# Side-chain replacements in a minibinder against a Marasmius oreades barrel protein

The target is the RlpA-like protein double-psi beta-barrel domain-containing protein from Marasmius oreades.

Target sequence: MFFLQQSRSIFIMFSNKYTLAFLAIGAASVNAFTGTAYLAVAPRPPTIACPLVCPPSDIQPGVGVAPDKITEGRAHCCDTVAIAYGGHNIQARITGVCPSCHGSDNITLSTEVFQQIADPALGQIYPVVWNVLG

Starting binder: GSEEERMRRFFEELLDNADFSPREMRRLARAYFRSLVSRTDDEEERRIYREIYEEVLRKIEARQQ

Backbone model:
């Protein structure tokens, strides 16, 4: 038998509402951020390294966040974030700050992080959903 | 120490590359200072971090002028 509730969501997702896959993982959506992720390679927005030396980790470094995320206490240097784009889901660490991202949910990604979810030749991707874990 | 130098360098780079108000800069410095203090139970380290924080604030003010 057909359950229209889920089917309607899937139908909507084939256009600008691919948020069905997004909603399927969105248990953390209350505090999730949505923005553009920029490849952290010139001439794109600069990322300034965090002043804290992060503990060793198997989780890939290379996420830069807006300064206001830090001043508002919603993210901190060395935090682990979950990042979702185009059906890909990865974890990475905040190791920098993106000054030009201020006032937005945009982030920068090192090549090593970016390439896990998209072709670096794209230079930037949207929408990217991310949230701080832990 | 080395944390003082990293903190100072971080804010100098941020001021050189950012287009936001000194007020937001001070808020960022406070957030990092509070983070550093929360990682230690040692009162001597807390005193050192407060001194670093005050130095950073003076640098922010000096760059505005």
């Amino acid at each position: 038998m057909f359950f229209l509730q889920q089917s309607r969501s899937i139908f909507i997702m084939f256009s600008n509402k691919y948020t069905l896959a997004f909603l399927a993982i969105g248990a953390a959506s209350v505090n999730a951020f949505t923005g553009t992720a920029y490849l952290a390679v010139a001439p794109r927005p600069p990322t300034i390294a965090c002043p804290l030396v992060c503990p060793p980790s198997d989780i890939q470094p290379g996420v830069g966040v807006a300064p206001d995320k830090i001043t508002e206490g919603r993210a901190h240097c060395c935090d682990t974030v979950a990042i979702a784009y185009g059906g890909h889901n990865i974890q990475a660490r905040i190791t920098g700050v993106c000054p030009s991202c201020h006032g937005s949910d945009n982030i920068t990604l090192s090549t090593e992080v970016f390439q896990q979810i998209a072709d670096p030749a794209l230079g930037q991707i949207y929408p990217v959903v991310w949230n701080v874990l832990g | 120490g080395s944390e003082e130098e990293r903190m100072r360098r971080f804010f100098e780079e941020l001021l050189d590359n950012a287009d936001f108000s000194p007020r937001e800069m001070r808020r960022l410095a406070r957030a990092y200072f509070r983070s550093l203090v929360s990682r230690t139970d040692d009162e001597e380290e807390r005193r050192i971090y407060r001194e670093i924080y005050e130095e950073v604030l003076r640098k922010i003010e000096a760059r505005q002028q």

Nothing here is measured: the structures are computed, and every effect on binding reflects how a prediction model rates the interface.

## E13→M and N17→W

What happens when binder E13, in helix 1, and N17, in the following loop, become hydrophobic?

Prediction: Affinity decreases. E13 originally rests against target I48, while N17 grazes P46, I48 and P99. Greasier side chains might seem to suit these nonpolar neighbours, but the mutant cannot be placed reliably. The starting design remains the running best.

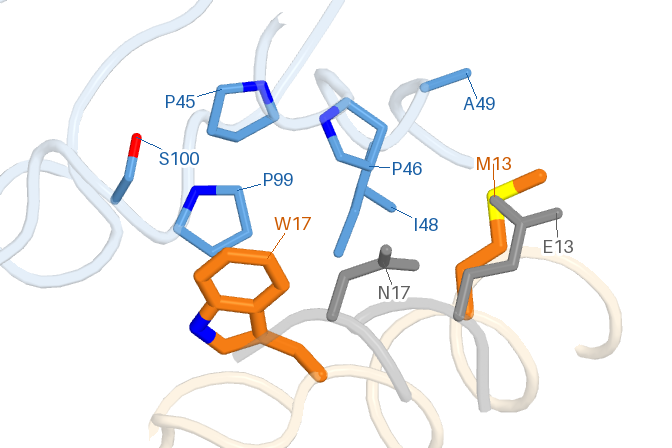
N17→W and E13→M near target P46, I48 and P99, with old side chains gray, new ones orange and target residues blue. These views use one predicted model apiece and draw its polar contacts as dashes; some don't hold up in repeat predictions, and the text doesn't count them.

## E24→M and L28→V

How does helix 2 take an uncharged residue at 24 and a shorter one at 28?

Prediction: The pair destabilizes the modelled complex and is dropped. E24 touches target H102, and L28 lies against I70 and T71. The mutant's position is uncertain, so neither replacement can be singled out.

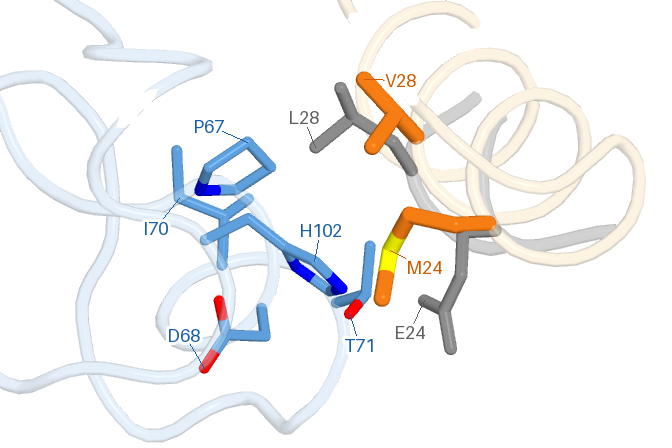
L28→V and E24→M beside target I70, T71 and H102.

## E3→N and Y32→G

Suppose helix 1 loses a charge and helix 2 an aromatic ring?

Prediction: Computed affinity increases greatly, making this the running best. E3 has no steady partner, whereas N3 brushes target P51, L52 and V53. Y32 sits against P51, I70 and C77; glycine only skims P51.

Elsewhere, binder R6 gains target L52, F20 gains I48 and E24 hydrogen-bonds to H102, while F10 loses V97 and L14 loses I48. Removing the ring may let the helices settle differently, though the two replacements share the credit.

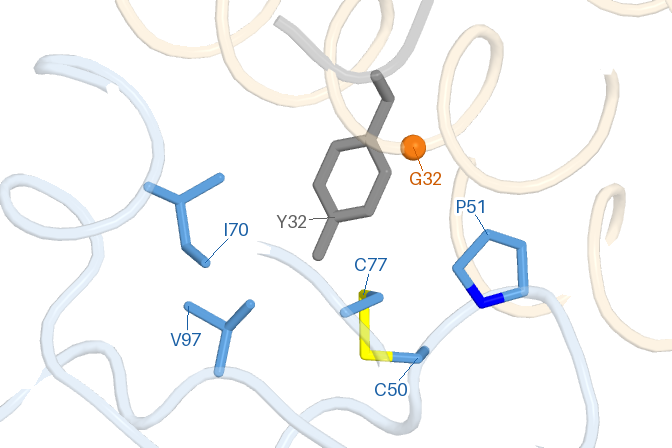
Y32→G facing target P51, I70 and C77.

## M7→F and R27→K

Does a ring in helix 1 suit the target when paired with a conservative swap in helix 2?

Prediction: This mutant is inferior by the score to the running best. Binder position 7 still meets target P51, and position 27 still meets T71, so the contacts leave the decline unexplained.

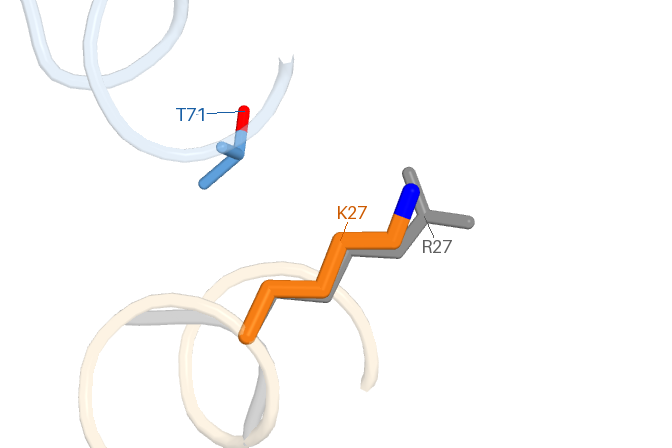
R27→K next to target T71.

## E13→H and R27→W

What if each helix trades a charged side chain for a ring?

Prediction: Expected affinity decreases sharply. In the running best, E13 leans on target I48 and R27 on T71. Rigid rings may fit less readily than these flexible chains, but the model finds no dependable arrangement in which to check.

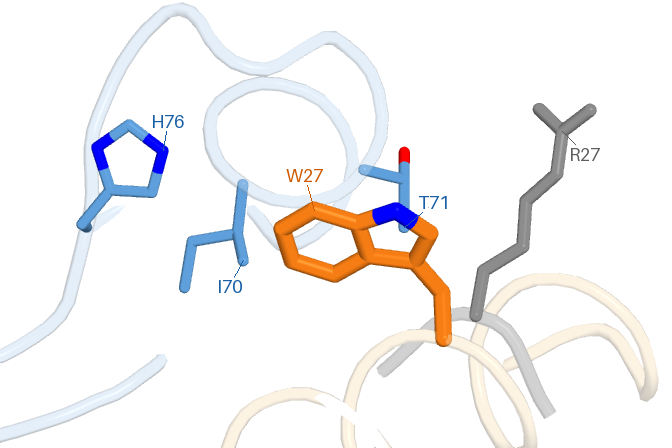
R27→W near target I70, T71 and H76.

## R6→Q and L36→F

What comes of a neutral amide in helix 1 and a larger hydrophobe in helix 2?

Prediction: The modelled complex is strongly destabilized. R6 covers target P51, L52 and V53, and L36 lightly touches P51 and L52. Phenylalanine could crowd this shared patch, although the mutant's placement is too uncertain to say.

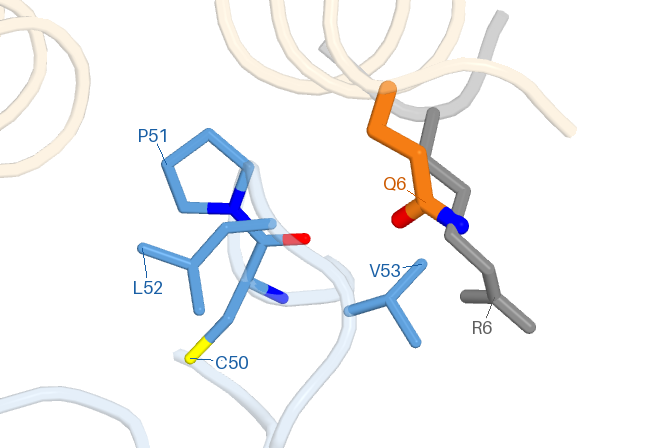
R6→Q alongside target P51, L52 and V53.

## N17→Q and L28→F

Is there room to enlarge both the loop's N17 and helix 2's L28?

Prediction: By the score, the mutant is far inferior. N17 rests on target P99, and L28 against P67, I70 and T71. No convincing binding arrangement emerges, perhaps because position 28 has little space for a ring.

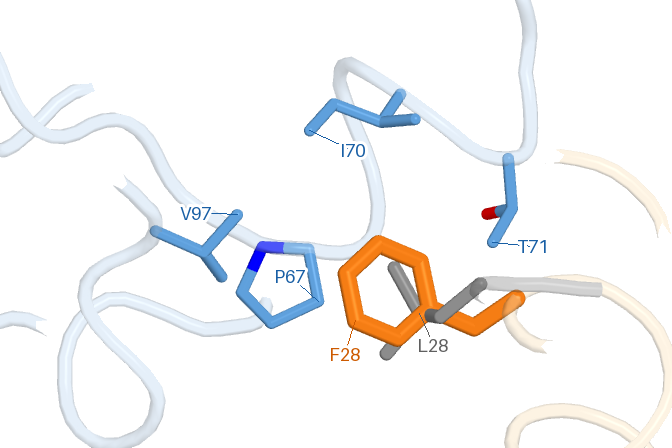
L28→F among target P67, I70 and T71.

## N3→R and F10→L

How does helix 1 fare with a positive charge at 3 and leucine at 10?

Prediction: A large decrease in computed affinity follows. N3 skims target P51, L52 and V53, while F10 lies against I48 and P51. Leucine keeps the hydrophobicity but lacks the flat face that suits proline. That may matter, but arginine arrives too, and the mutant has no reliable placement.

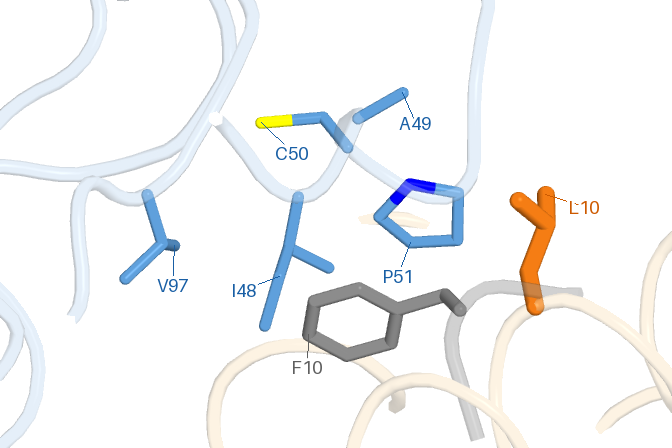
F10→L, overlaid on the earlier pose, with target I48 and P51.

## E13→A

What does trimming this helix 1 glutamate to a methyl group do?

Prediction: Expected affinity is essentially unchanged, and the running best keeps E13. Alanine still reaches target I48, suggesting that this contact needs only the base of the side chain and that the charge adds little.

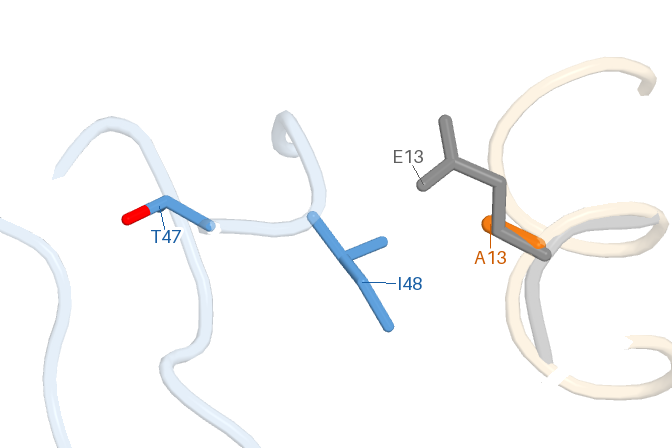
E13→A beside target T47 and I48.

## E13→G and F20→N

What if position 13 loses its side chain and the loop's F20 turns polar?

Prediction: Together they greatly destabilize the modelled complex. G13 hardly reaches target I48. F20 spans I48, P67 and P99, but asparagine merely grazes P99, and a new contact between binder L28 and target V97 does not compensate. Losing the ring's nonpolar cover is a plausible cause, though glycine may also loosen helix 1.

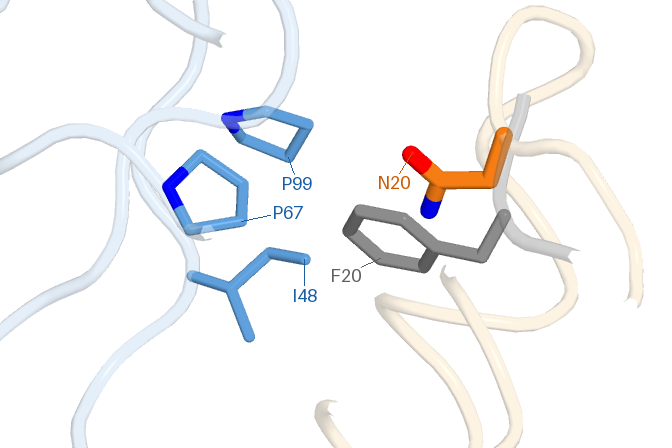
F20→N facing target I48, P67 and P99.

## F10→N and E13→Y

Can helix 1 carry its aromatic ring one turn further along?

Prediction: Modelled affinity decreases steeply. The running best sets F10 against target I48 and P51, and E13 against I48; the mutant's position is unresolved. Both mutants lacking F10 fare badly, which suggests a need for its ring without isolating it.

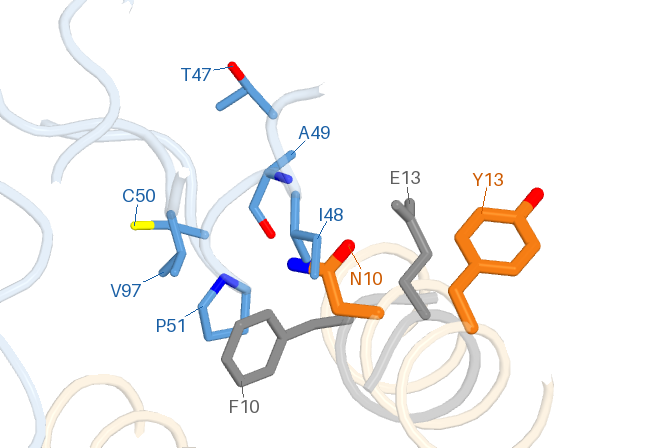
F10→N and E13→Y, overlaid on the earlier pose, near target I48 and P51.

## R27→H

Can histidine stand in for arginine in helix 2?

Prediction: Affinity is expected to decrease. Both residues touch target T71, so the contacts offer no explanation. Still, this lone replacement shows a preference for arginine over histidine, possibly for its reach or its charge.

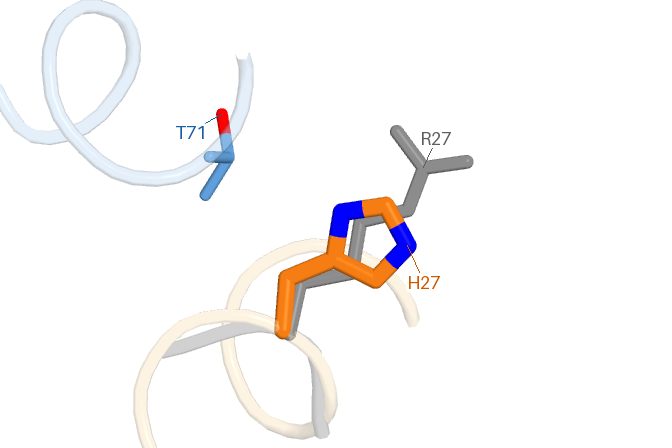
R27→H against target T71.

## R27→K and S35→Y

What does lysine at 27 do alongside a tyrosine further down helix 2?

Prediction: The mutant is markedly inferior by the score. K27 keeps target T71. Where S35 only brushes L52 and C77, tyrosine presses on L52 and hydrogen-bonds to the C77 backbone. The contacts do not account for the result: a richer local interface need not improve the whole.

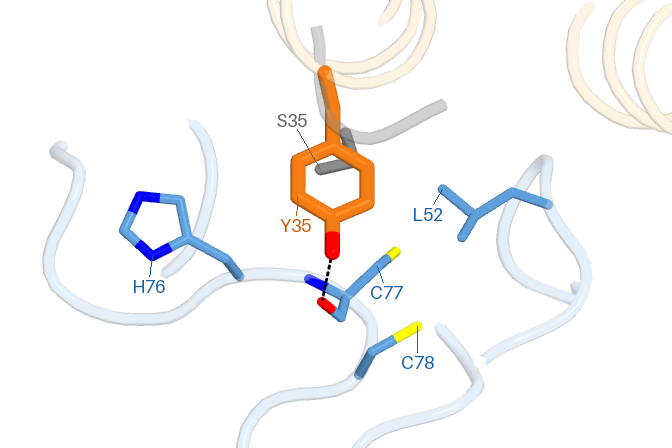
S35→Y near target L52 and C77.

## R27→Y and R39→G

What happens when helix 2 gives up two arginines?

Prediction: The complex is predicted to be heavily destabilized. R27 meets target T71, while R39 lies against L52 and C78, close to the like-charged R93. Glycine removes that possible repulsion along with the packing, and the mutant cannot be positioned with confidence.

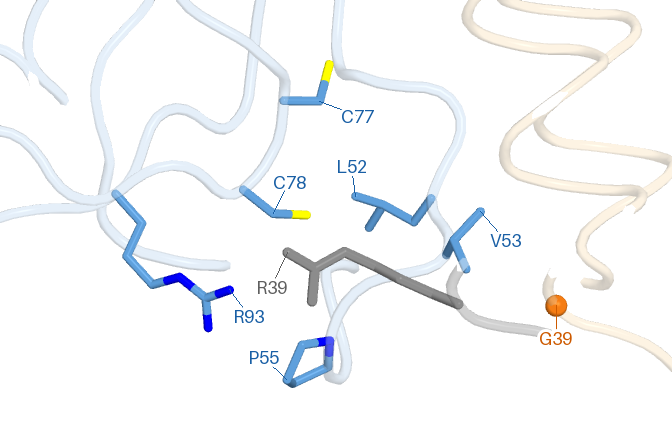
R39→G with target L52, C78 and R93.

## E13→T and R39→T

How do two threonines, one in each helix, compare?

Prediction: Computed affinity decreases substantially. T13 retains target I48, but T39 loses C78 and scarcely reaches L52, and binder R6 loses L52 as well. Arginine's length may be worth having despite target R93 nearby, though threonine's poor fit to helices could also contribute.

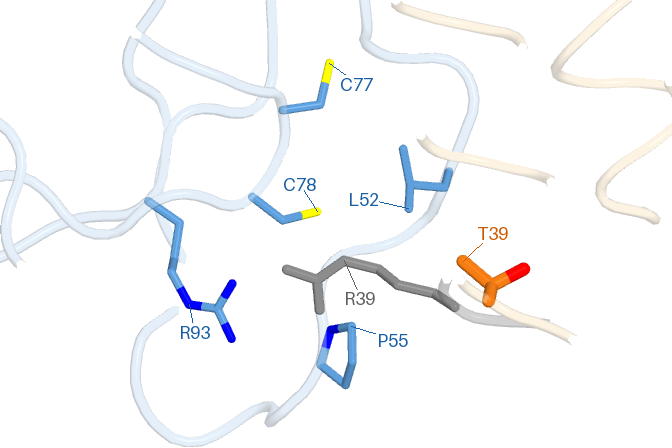
R39→T beside target L52, C78 and R93.

## L28→R and L36→I

What follows when two helix 2 leucines become arginine and isoleucine?

Prediction: The score places this mutant far below the running best. L28 contacts target P67, I70 and T71, and L36 grazes P51 and L52. A long, charged chain may be hard to house at 28, but no trustworthy structure of the complex confirms it.

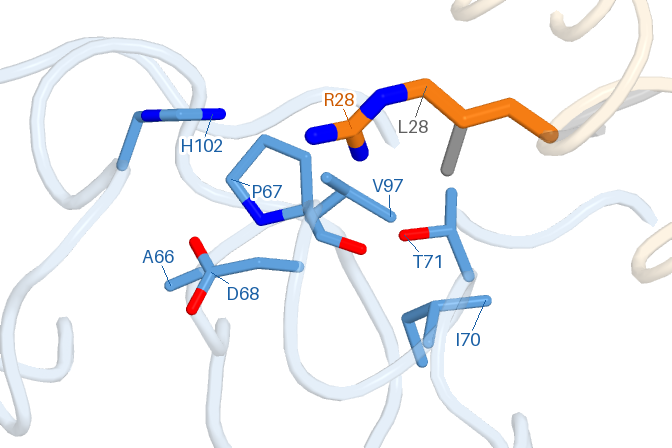
L28→R, overlaid on the earlier pose, among target P67, I70 and T71.

## R6→A

What is the effect of cutting this helix 1 arginine down to alanine?

Prediction: The replacement stabilizes the modelled complex and joins N3 and G32 in the running best. Alanine keeps target P51 and L52 but gives up V53, whose backbone now hydrogen-bonds to binder N3. Binder M7 forms a backbone-to-backbone hydrogen bond with P51, and F10 gains C50. The small side chain probably lets helix 1 nestle closer to this target loop.

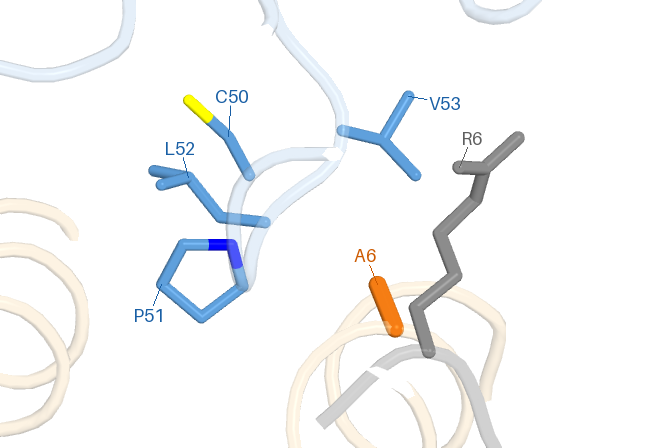
R6→A next to target P51, L52 and V53.

## L28→G and L36→V

What if both of those helix 2 leucines shrink?

Prediction: Expected affinity increases, and the mutant becomes the running best. L28 touches target P67, I70 and T71, whereas glycine just skims P67. Position 36 moves from L52 to P51 as the binder shifts.

Binder F10 trades target C50 for V97, F20 gains P46, N17 loses P99, and M7 exchanges its backbone hydrogen bond for packing on P51. Less bulk may permit this new seating, but neither replacement is tested alone, and the earlier mutant containing V28 shows that shrinking is no guarantee.

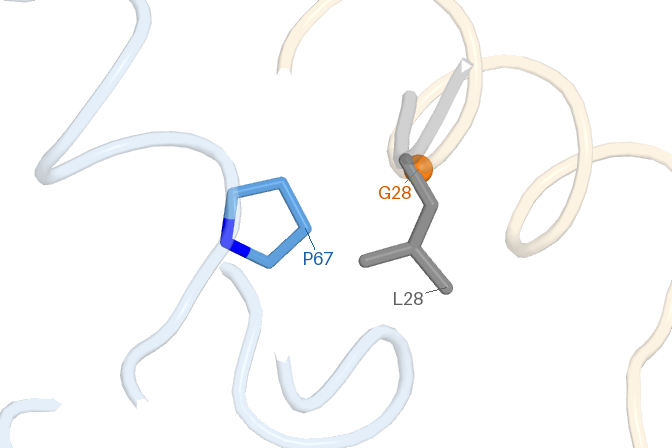
L28→G near target P67, with the old binder overlaid on the new pose.

## N3→Q and E24→Q

How conservative is glutamine at position 3 of helix 1 and position 24 of helix 2?

Prediction: Modelled affinity decreases greatly, so the running best stands. N3 touches target L52 and hydrogen-bonds to the V53 backbone, and E24 rests on P99 and S100. Neither glutamine keeps a steady partner. The binder moves, with A6 losing L52, and M7 and S35 losing P51. Amide length at 3 or charge at 24 could be responsible.

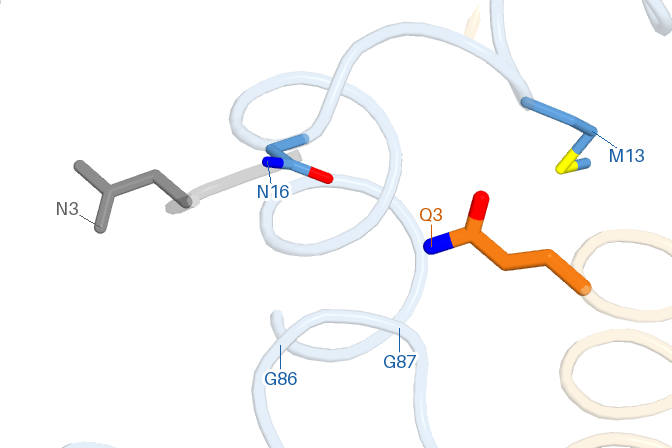
N3→Q with target M13, N16, G86 and G87, the old binder overlaid on the new pose.

## What this target wants from a binder

The best design carries E3→N, R6→A, L28→G, Y32→G and L36→V. It has a confidently modelled interface and is far superior to the start by the score.

Final binder: GSNEEAMRRFFEELLDNADFSPREMRRGARAGFRSVVSRTDDEEERRIYREIYEEVLRKIEARQQ

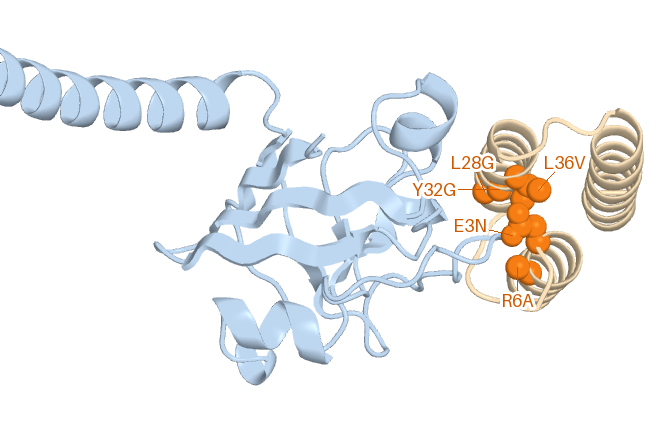
The whole final complex, with the target pale blue, the binder pale orange and side chains that differ from the start as orange spheres.

The predictions favor nonpolar cover for the target's exposed loops. Target P51 is the hub, met by binder A6, M7, F10, S35 and V36. Aromatic rings seem suited to binder positions 10 and 20: F10 spans target I48, P51 and V97, and F20 spans P46, I48 and P99. Binder A31 adds P67 and I70, while position 13 reaches I48 about as well with alanine as with glutamate.

Around this core, the predictions favor keeping several polar side chains. Binder N3 hydrogen-bonds to the target's V53 backbone, R27 to H102 and R39 to the C77 backbone, while E24 rests on P99 and S100, and R30 on T71.

They also favor small residues, with alanine at binder position 6, glycine at 28 and 32, and valine at 36, although only A6 is shown to help by itself. They disfavor histidine at 27 and, on evidence from paired replacements, added bulk at 28, 35 or 36, loss of either phenylalanine ring, and shortening of R39.